User: The surface in question is a patch of helices and adjoining loops on the globin of Thioalkalivibrio versutus, and the binder covering it is a nanobody.

Target: MTPPNVESSYRRCCADASFLARFRLALRAADGQVSGIFDPLSARQQEVMLDASIRAALDFSSGDPQGASRVSEMIHVHGRQGRVPVPPALYPVWLESLIQAVRETDPHWSDALERRWRAQLMPAVDMFVELYLSA

Starting nanobody: QVQLVESGGGLVQPGGSLRLSCVDSRSSSDYKSSNWYRQAPGKERELVAALRDDGTAIYADSVKGRFTISRDNAKNTVYLQMRDLKPEDTAVYYCNLRIRGSDEDSPWGQGTQVTVSS

Structure prediction before any mutation:
């Protein structure tokens, strides 16, 4: 029996046309500061940006060389001195909202899969928070 | 093959009501989620309402309090009850169902047109 695989889960979620919309709506409902960041963007643009954020975090956590590059770009844009700063408190909200969307859309969801998602994304969340404060 | 048939659209005046139906030919009752989307001319398709198998529902901000999603498992039918309709609700409405244990989305149907006009 193969252990839960976050990459396979991500692909299954992306096959659900509602996945990114659910993520976006959950995130916006969870914290009012999200509205200020997102309101200039169309719903599609918000979803594209959120998808890119998932990809960046997964690539970083897997040690993919492109993951480090994408995290560096995210810090440049979203750090304290970036052009669209994202307060560090929003990254845990980002994680919880993503987990909610996965739970709602992955047909093979399980408690074990959810724990795997959290474990795999936490290094990226910690990095984003740490680098925001140091930039 | 899976076929979803949307119905119940029509022309209504502002403030009116419509109830959309989505019937699934698969006769399956094991849905992970049930969803309604809409697409207005020149705009991207957007999620309007979603209902999970645990009974929780999510709505787009623009329809909260006016639309209600529900499911009748005995009839294999998902509903979207729309009240207090506004011109900006004019769109083609599509349903989409996600079956537990399936790796594939349901295909999009033809949708049902809702037009809100005085």
């Amino acid at each position: 029996m193969t252990p839960p695989n976050v990459e396979s889960s991500y692909r299954r979620c992306c096959a659900d046309a509602s996945f990114l919309a659910r993520f976006r709506l959950a995130l916006r409902a969870a914290d009012g500061q999200v509205s200020g960041i997102f309101d200039p963007l169309s719903a599609r643009q918000q979803e594209v940006m959120l998808d890119a954020s998932i990809r960046a975090a997964l690539d970083f956590s897997s040690g993919d060389p492109q993951g480090a590059s994408r995290v560096s770009e995210m810090i440049h844009v979203h750090g304290r001195q970036g052009r669209v700063p994202v307060p560090p408190a929003l990254y845990p909200v980002w994680l919880e909202s993503l987990i909610q969307a996965v739970r709602e859309t992955d047909p093979h969801w399980s408690d074990a899969l959810e724990r795997r998602w959290r474990a795999q994304l936490m290094p990226a969340v910690d990095m984003f928070v740490e680098l925001y404060l140091s930039a | 093959q899976v076929q979803l048939v949307e119905s119940g659209g029509g022309l209504v005046q502002p403030g009116g009501s419509l109830r959309l139906s989505c019937v699934d030919s698969r006769s399956s009752s094991d849905y992970k989620s049930s969803n309604w989307y809409r697409q207005a001319p020149g705009k991207e398709r957007e999620l309007v309402a979603a209902l999970r198998d645990d009974g929780t529902a999510i709505y787009a901000d623009s329809v909260k309090g006016r639309f209600t999603i529900s499911r009748d498992n005995a009839k294999n039918t998902v509903y979207l009850q729309m009240r207090d309709l506004k011109p900006e609700d004019t769109a083609v409405y599509y349903c989409n169902l996600r079956i537990r244990g399936s790796d594939e989305d349901s295909p999009w149907g033809q949708g049902t047109q809702v037009t809100v006009s005085s």

Model: All structures and binding effects here are computed, not measured. Numbering is sequential along each chain, not an antibody scheme. Every replacement is in the nanobody, and each mutant is compared with the working design, the best so far.

User: Would lysine 32 to leucine with serine 102 to aspartate be worth keeping?

Model: Yes, predicted binding improves, and both enter the working design. The starting nanobody has no reliable placement, but now Leu32 in CDR1 rests against target Trp109, and Asp102 in CDR3 grazes target Pro107. The nonpolar leucine contact is a plausible reason, though neither replacement is tested alone.

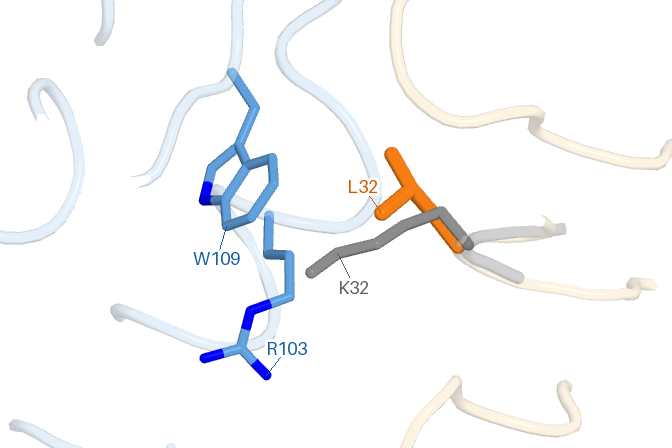
Lysine 32 to leucine, with the old side chain gray, the new one orange, and target Arg103 and Trp109 blue. These views use one predicted model apiece and draw its polar contacts as dashes; the discussion ignores those that don't recur across predictions.

User: Is the binder improved by arginine 98 to asparagine?

Model: It appears not; predicted binding worsens sharply. Arg98 in CDR3 hydrogen-bonds to the target backbone at Glu104 and Asp106 and lies against Thr105. The mutant has no dependable pose, perhaps because asparagine cannot reach that far.

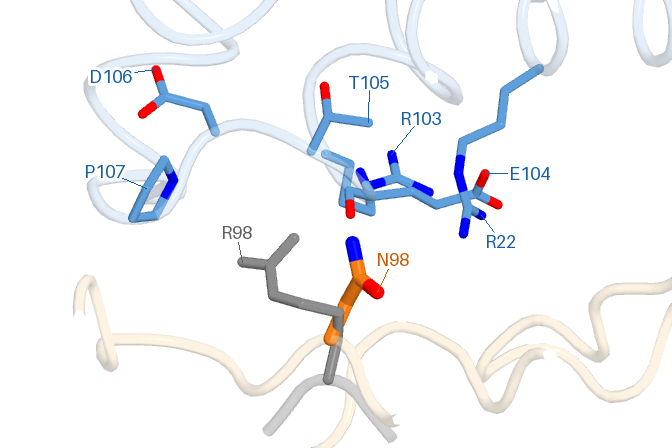
Arginine 98 to asparagine, near target Glu104, Thr105 and Asp106.

User: Is tyrosine 59 to serine harmful or helpful to the complex?

Model: Neither; it is predicted to be roughly neutral, and tyrosine stays. Either CDR2 side chain only brushes target Leu25, so the ring seems to contribute little. Binder Arg98 gains a salt bridge to target Asp16, without net benefit.

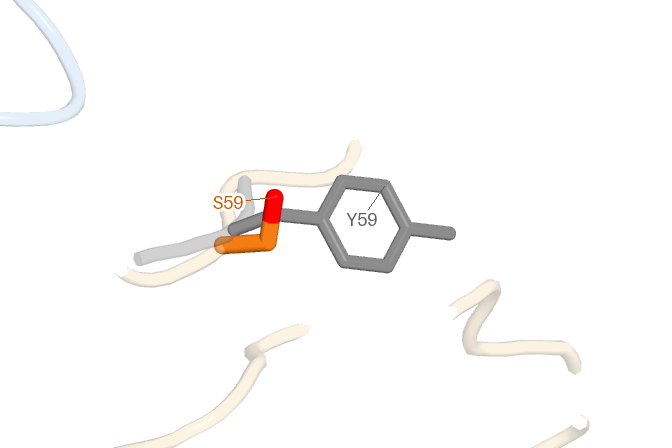
Tyrosine 59 to serine, with no target residue close enough to draw.

User: Would isoleucine 58 to threonine be worth adopting?

Model: No, predicted binding declines steeply. Ile58 in CDR2 sits against target Leu25, and the mutant finds no reliable placement. Smaller, polar threonine probably suits that nonpolar neighbor poorly.

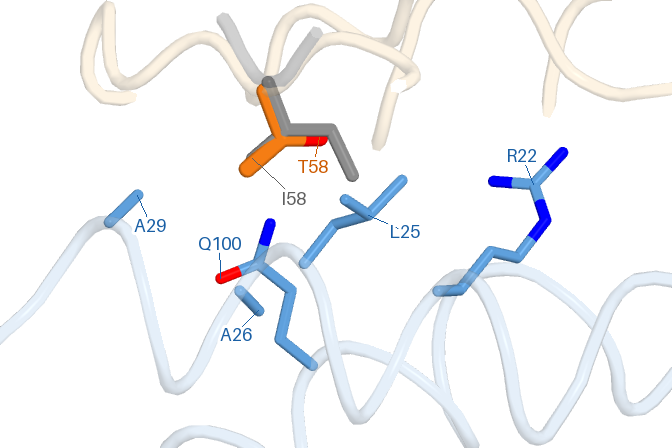
Isoleucine 58 to threonine, near target Arg22, Leu25 and Ala26.

User: Does serine 33 to asparagine improve the binder?

Model: It appears so, with a large predicted gain, and Asn33 joins the working design. Ser33 in CDR1 simply rests on target Glu104. Asparagine's longer amide hydrogen-bonds to target Asp16 and the Glu104 backbone while lying against Arg22, plausibly tying two stretches of the target together.

The nanobody also shifts. Its Leu32 leaves target Trp109 for Glu104, Thr105 and Asp106, and its Tyr37 and Leu47 release target Arg22.

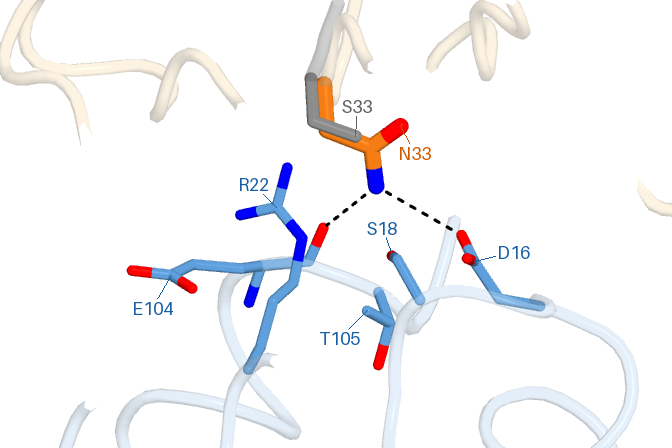
Serine 33 to asparagine, near target Asp16, Arg22 and Glu104.

User: In this setting, is arginine 98 to asparagine harmful or helpful?

Model: Very harmful, by the prediction. Arg98 now forms a salt bridge with target Asp16 and leans on Pro107, whereas asparagine offers only a hydrogen bond to Asp16. Binder Leu32 also loses target Asp106, and binder Trp108 loses target Ala17, suggesting a wider loosening.

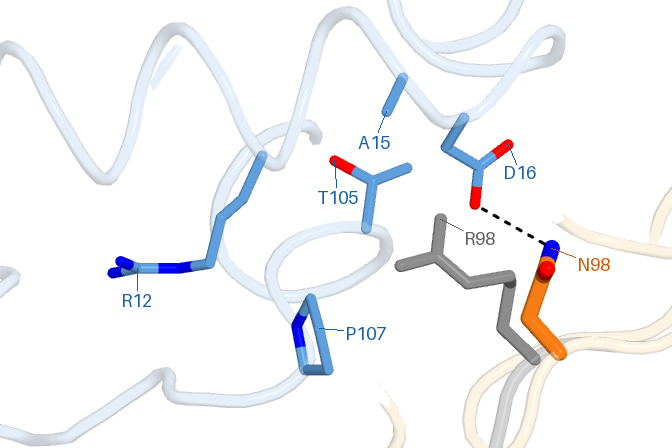
Arginine 98 to asparagine, near target Asp16 and Pro107.

User: Would arginine 98 to tyrosine be worth keeping?

Model: No, modelled binding falls sharply. The contacts with target Asp16 and Pro107 give way to an uncertain pose. A rigid, uncharged ring is probably a poor substitute for flexible arginine beside aspartate.

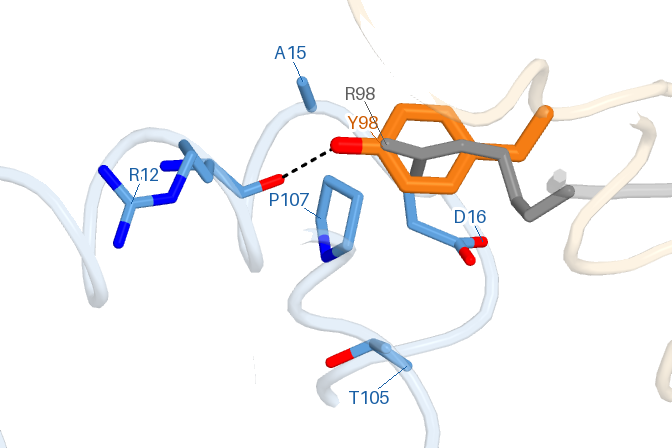
Arginine 98 to tyrosine, near target Asp16 and Pro107.

User: Is the binder improved by arginine 52 to tyrosine?

Model: It appears not; predicted binding hardly changes, so arginine stays. Arg52 in CDR2 forms a salt bridge with target Glu104 but sits near the like charge of target Arg22. Tyrosine lies against target Arg103 and Glu104, while binder Ala50 settles onto target Arg22. Added packing and less repulsion may offset the lost bridge.

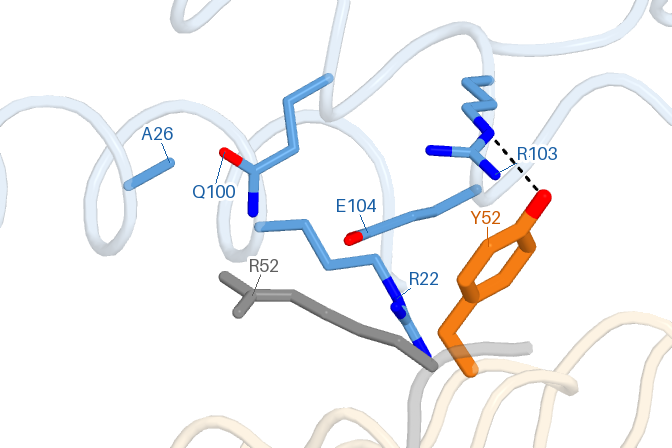
Arginine 52 to tyrosine, near target Arg22, Arg103 and Glu104.

User: Is leucine 32 to lysine with asparagine 33 to serine harmful or helpful?

Model: Harmful, with a large predicted loss. Leucine's packing along target residues 104 to 107 gives way to lysine's contact with Trp109 and hydrogen bond to the Asp106 backbone. Serine only skims target Arg22 and Glu104, without asparagine's hydrogen bonds. Either reversal could contribute.

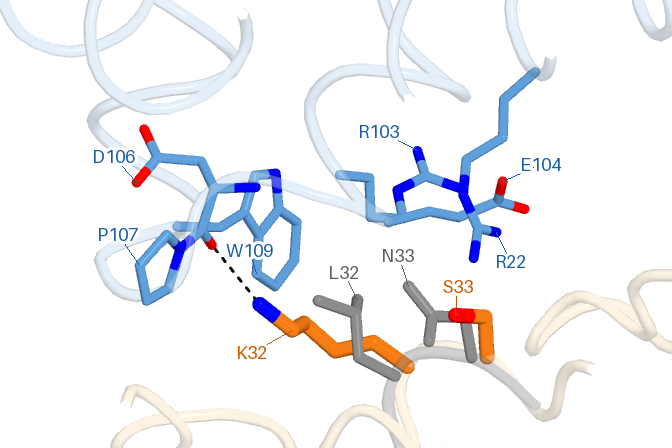
Leucine 32 to lysine and asparagine 33 to serine, near target Arg22, Glu104, Asp106 and Trp109.

User: Would asparagine 35 to tyrosine with isoleucine 99 to methionine be worth adopting?

Model: No, predicted binding declines greatly, and no credible pose emerges. Asn35 hydrogen-bonds to target Arg22, while Ile99 only grazes target Pro107. Crowding by tyrosine is a possible cause, but the two effects are not separated.

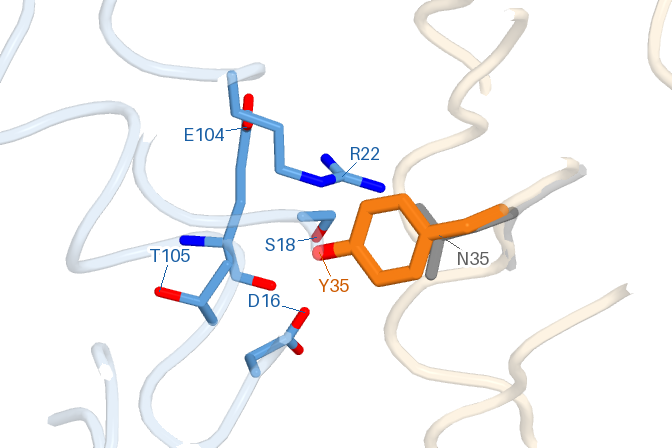
Asparagine 35 to tyrosine, near target Asp16, Ser18 and Arg22.

User: Does alanine 50 to asparagine improve the binder?

Model: It appears not; computed binding is much worse. Ala50 lightly touches target Arg22, and the mutant cannot be placed reliably. There may be room here only for a small side chain.

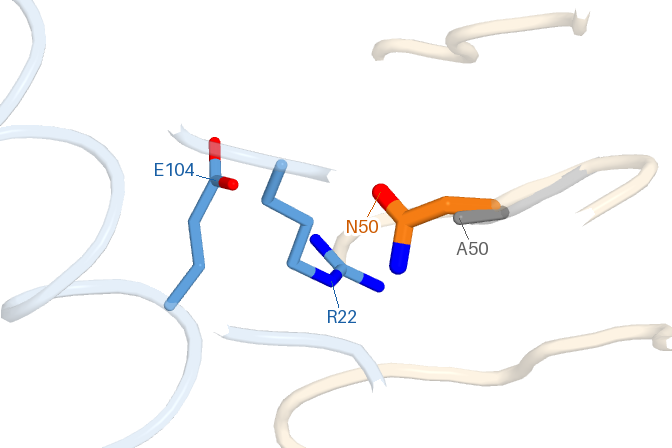
Alanine 50 to asparagine, near target Arg22 and Glu104.

User: Is it harmful or helpful to combine asparagine 33 to serine, aspartate 102 to serine, aspartate 103 to valine and serine 106 to aspartate?

Model: Strongly harmful in the model. Ser33 lacks the hydrogen bonds to target Asp16 and Glu104, and Val103 loses the one to target His108. Binder residue 102 still grazes target Pro107, and binder residue 106 has no lasting contact either way. The pose shifts, taking Leu32 off target residues 104 to 106. Losing Asn33 could explain much of this, though the others may contribute.

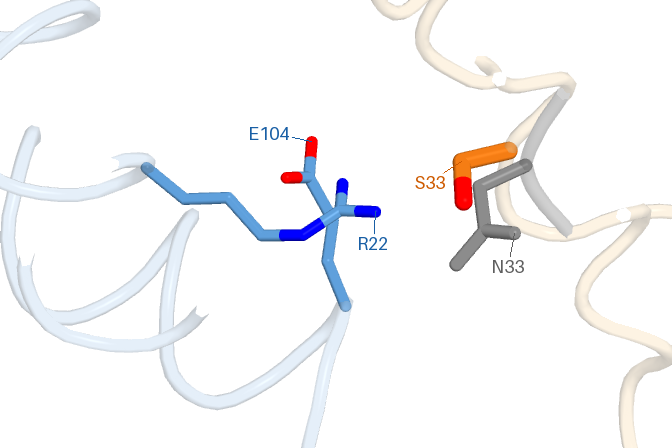
Asparagine 33 to serine, near target Arg22 and Glu104.

User: Would arginine 100 to valine be worth keeping?

Model: No, predicted binding drops sharply. Arg100 merely brushes target Pro107 and valine makes no stable contact, so local contacts do not explain the size of the loss. The nanobody does move, again pulling Leu32 off target residues 104 to 106.

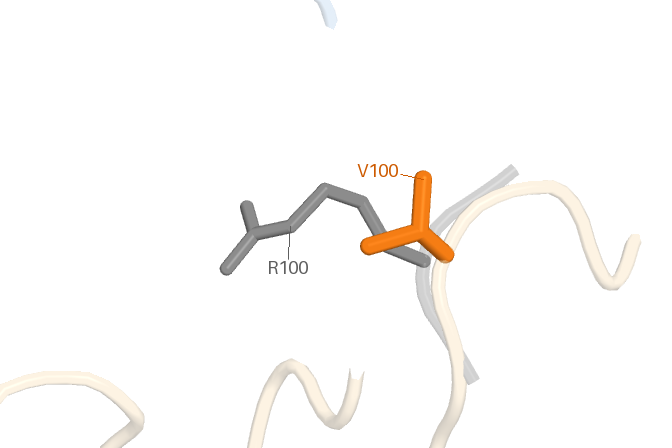
Arginine 100 to valine, with no target residue close enough to draw.

User: Is the binder improved by isoleucine 99 to valine?

Model: It appears not; predicted binding is about the same, and isoleucine stays. Both only skim target Pro107, so the extra carbon seems unimportant.

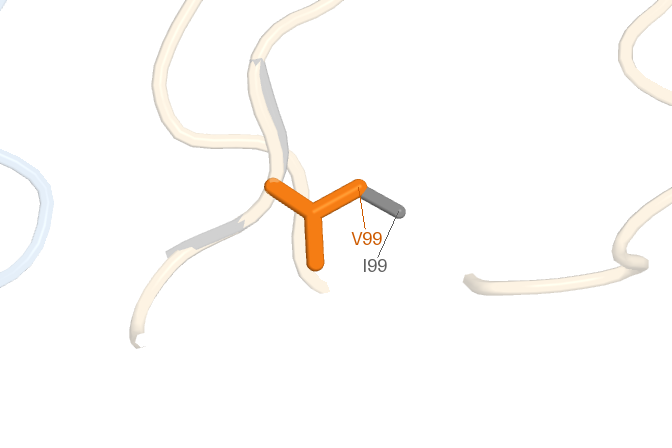
Isoleucine 99 to valine, with no target residue close enough to draw.

User: Is arginine 52 to leucine harmful or helpful?

Model: Harmful, by a wide predicted margin. Leucine still touches target Glu104 but forms no salt bridge, and binder Leu51 loses its backbone hydrogen bond to target Arg22. Unlike tyrosine, it apparently offers nothing in compensation.

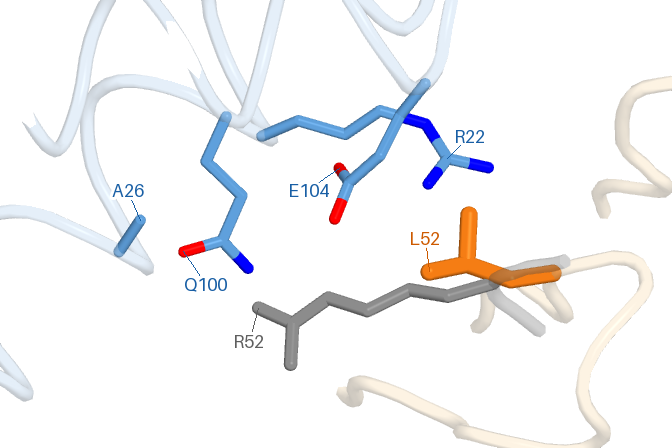
Arginine 52 to leucine, near target Arg22 and Glu104.

User: Would isoleucine 58 to leucine be worth adopting?

Model: Yes, predicted binding improves, and Leu58 enters the working design. Isoleucine at this stage lies against target Arg22, while leucine reaches both Arg22 and Leu25. Target Arg22 also gains packing from binder Ala50 and a hydrogen bond from the binder's Ser34 backbone. Moving the branch point seems to improve the fit while keeping the position nonpolar.

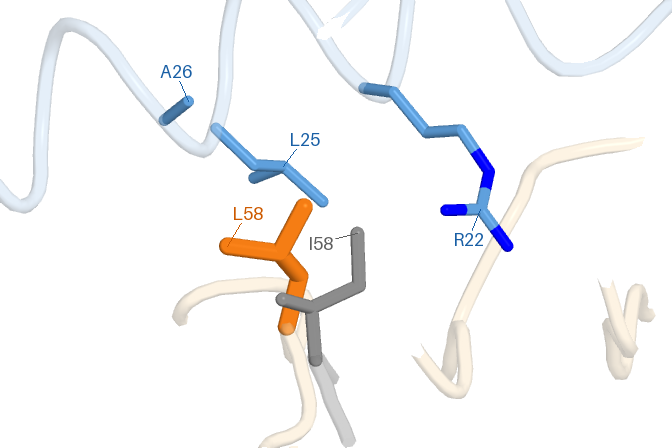
Isoleucine 58 to leucine, near target Arg22, Leu25 and Ala26.

User: Is the binder improved by combining arginine 52 to serine, threonine 56 to arginine, arginine 98 to asparagine and aspartate 105 to proline?

Model: It appears so; predicted binding improves, and all four are kept. Ser52 still touches target Glu104, but the salt bridge passes to Arg56, which also lies against target Gln100; Thr56 had no lasting contact. This may keep the charge pairing while moving positive charge away from target Arg22.

Asn98 trades the salt bridge with target Asp16 for a hydrogen bond and loses Pro107. Pro105 grazes target Ala15 as aspartate did, and binder Asp103 loses packing against target His108. Asn98 alone was twice very damaging, so its companions or the changed setting presumably compensate, but no single replacement can take the credit.

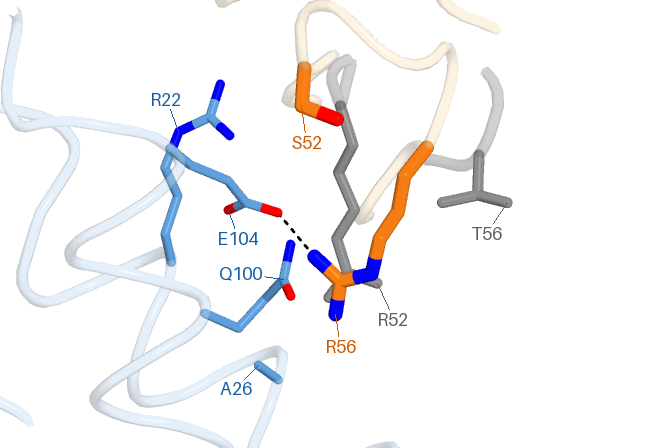
Arginine 52 to serine and threonine 56 to arginine, near target Arg22, Gln100 and Glu104.

User: Which design is best overall, and what does this target want?

Model: That last mutant is best, with a confidently modelled interface and far better predicted binding than the start.

Final nanobody: QVQLVESGGGLVQPGGSLRLSCVDSRSSSDYLNSNWYRQAPGKERELVAALSDDGRALYADSVKGRFTISRDNAKNTVYLQMRDLKPEDTAVYYCNLNIRGDDEPSPWGQGTQVTVSS

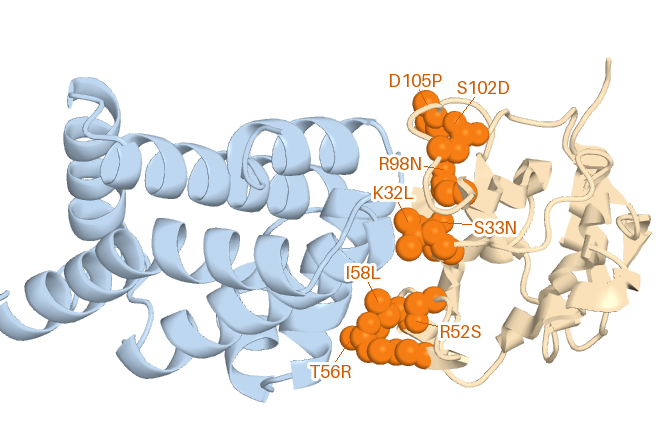
The whole final complex, with the target pale blue, the binder pale orange and side chains that differ from the start as orange spheres.

The predictions favor surrounding target Arg22 with hydrogen bonds from binder Asn35 and the backbones of Ser34 and Leu51, a small residue at 50, and a leucine at 58 that also reaches target Leu25. In CDR1 they favor leucine at 32 along target residues 104 to 107, and especially an amide at 33 linking target Asp16 and Glu104.

Around that center, the model pairs opposite charges: binder Arg56 with target Glu104, and binder Glu44, Asp54 and Asp61 with target Arg44, Arg103 and Arg28, respectively, though those three acidic positions are never varied. Framework Tyr37, Leu47 and Trp108 cover target Ala17, Ser18 and Ala21.

The predictions argue against serine at 33, asparagine at 50, threonine at 58, tyrosine at 98 and valine at 100, and against giving up arginine at 52 or 98 without compensating contacts.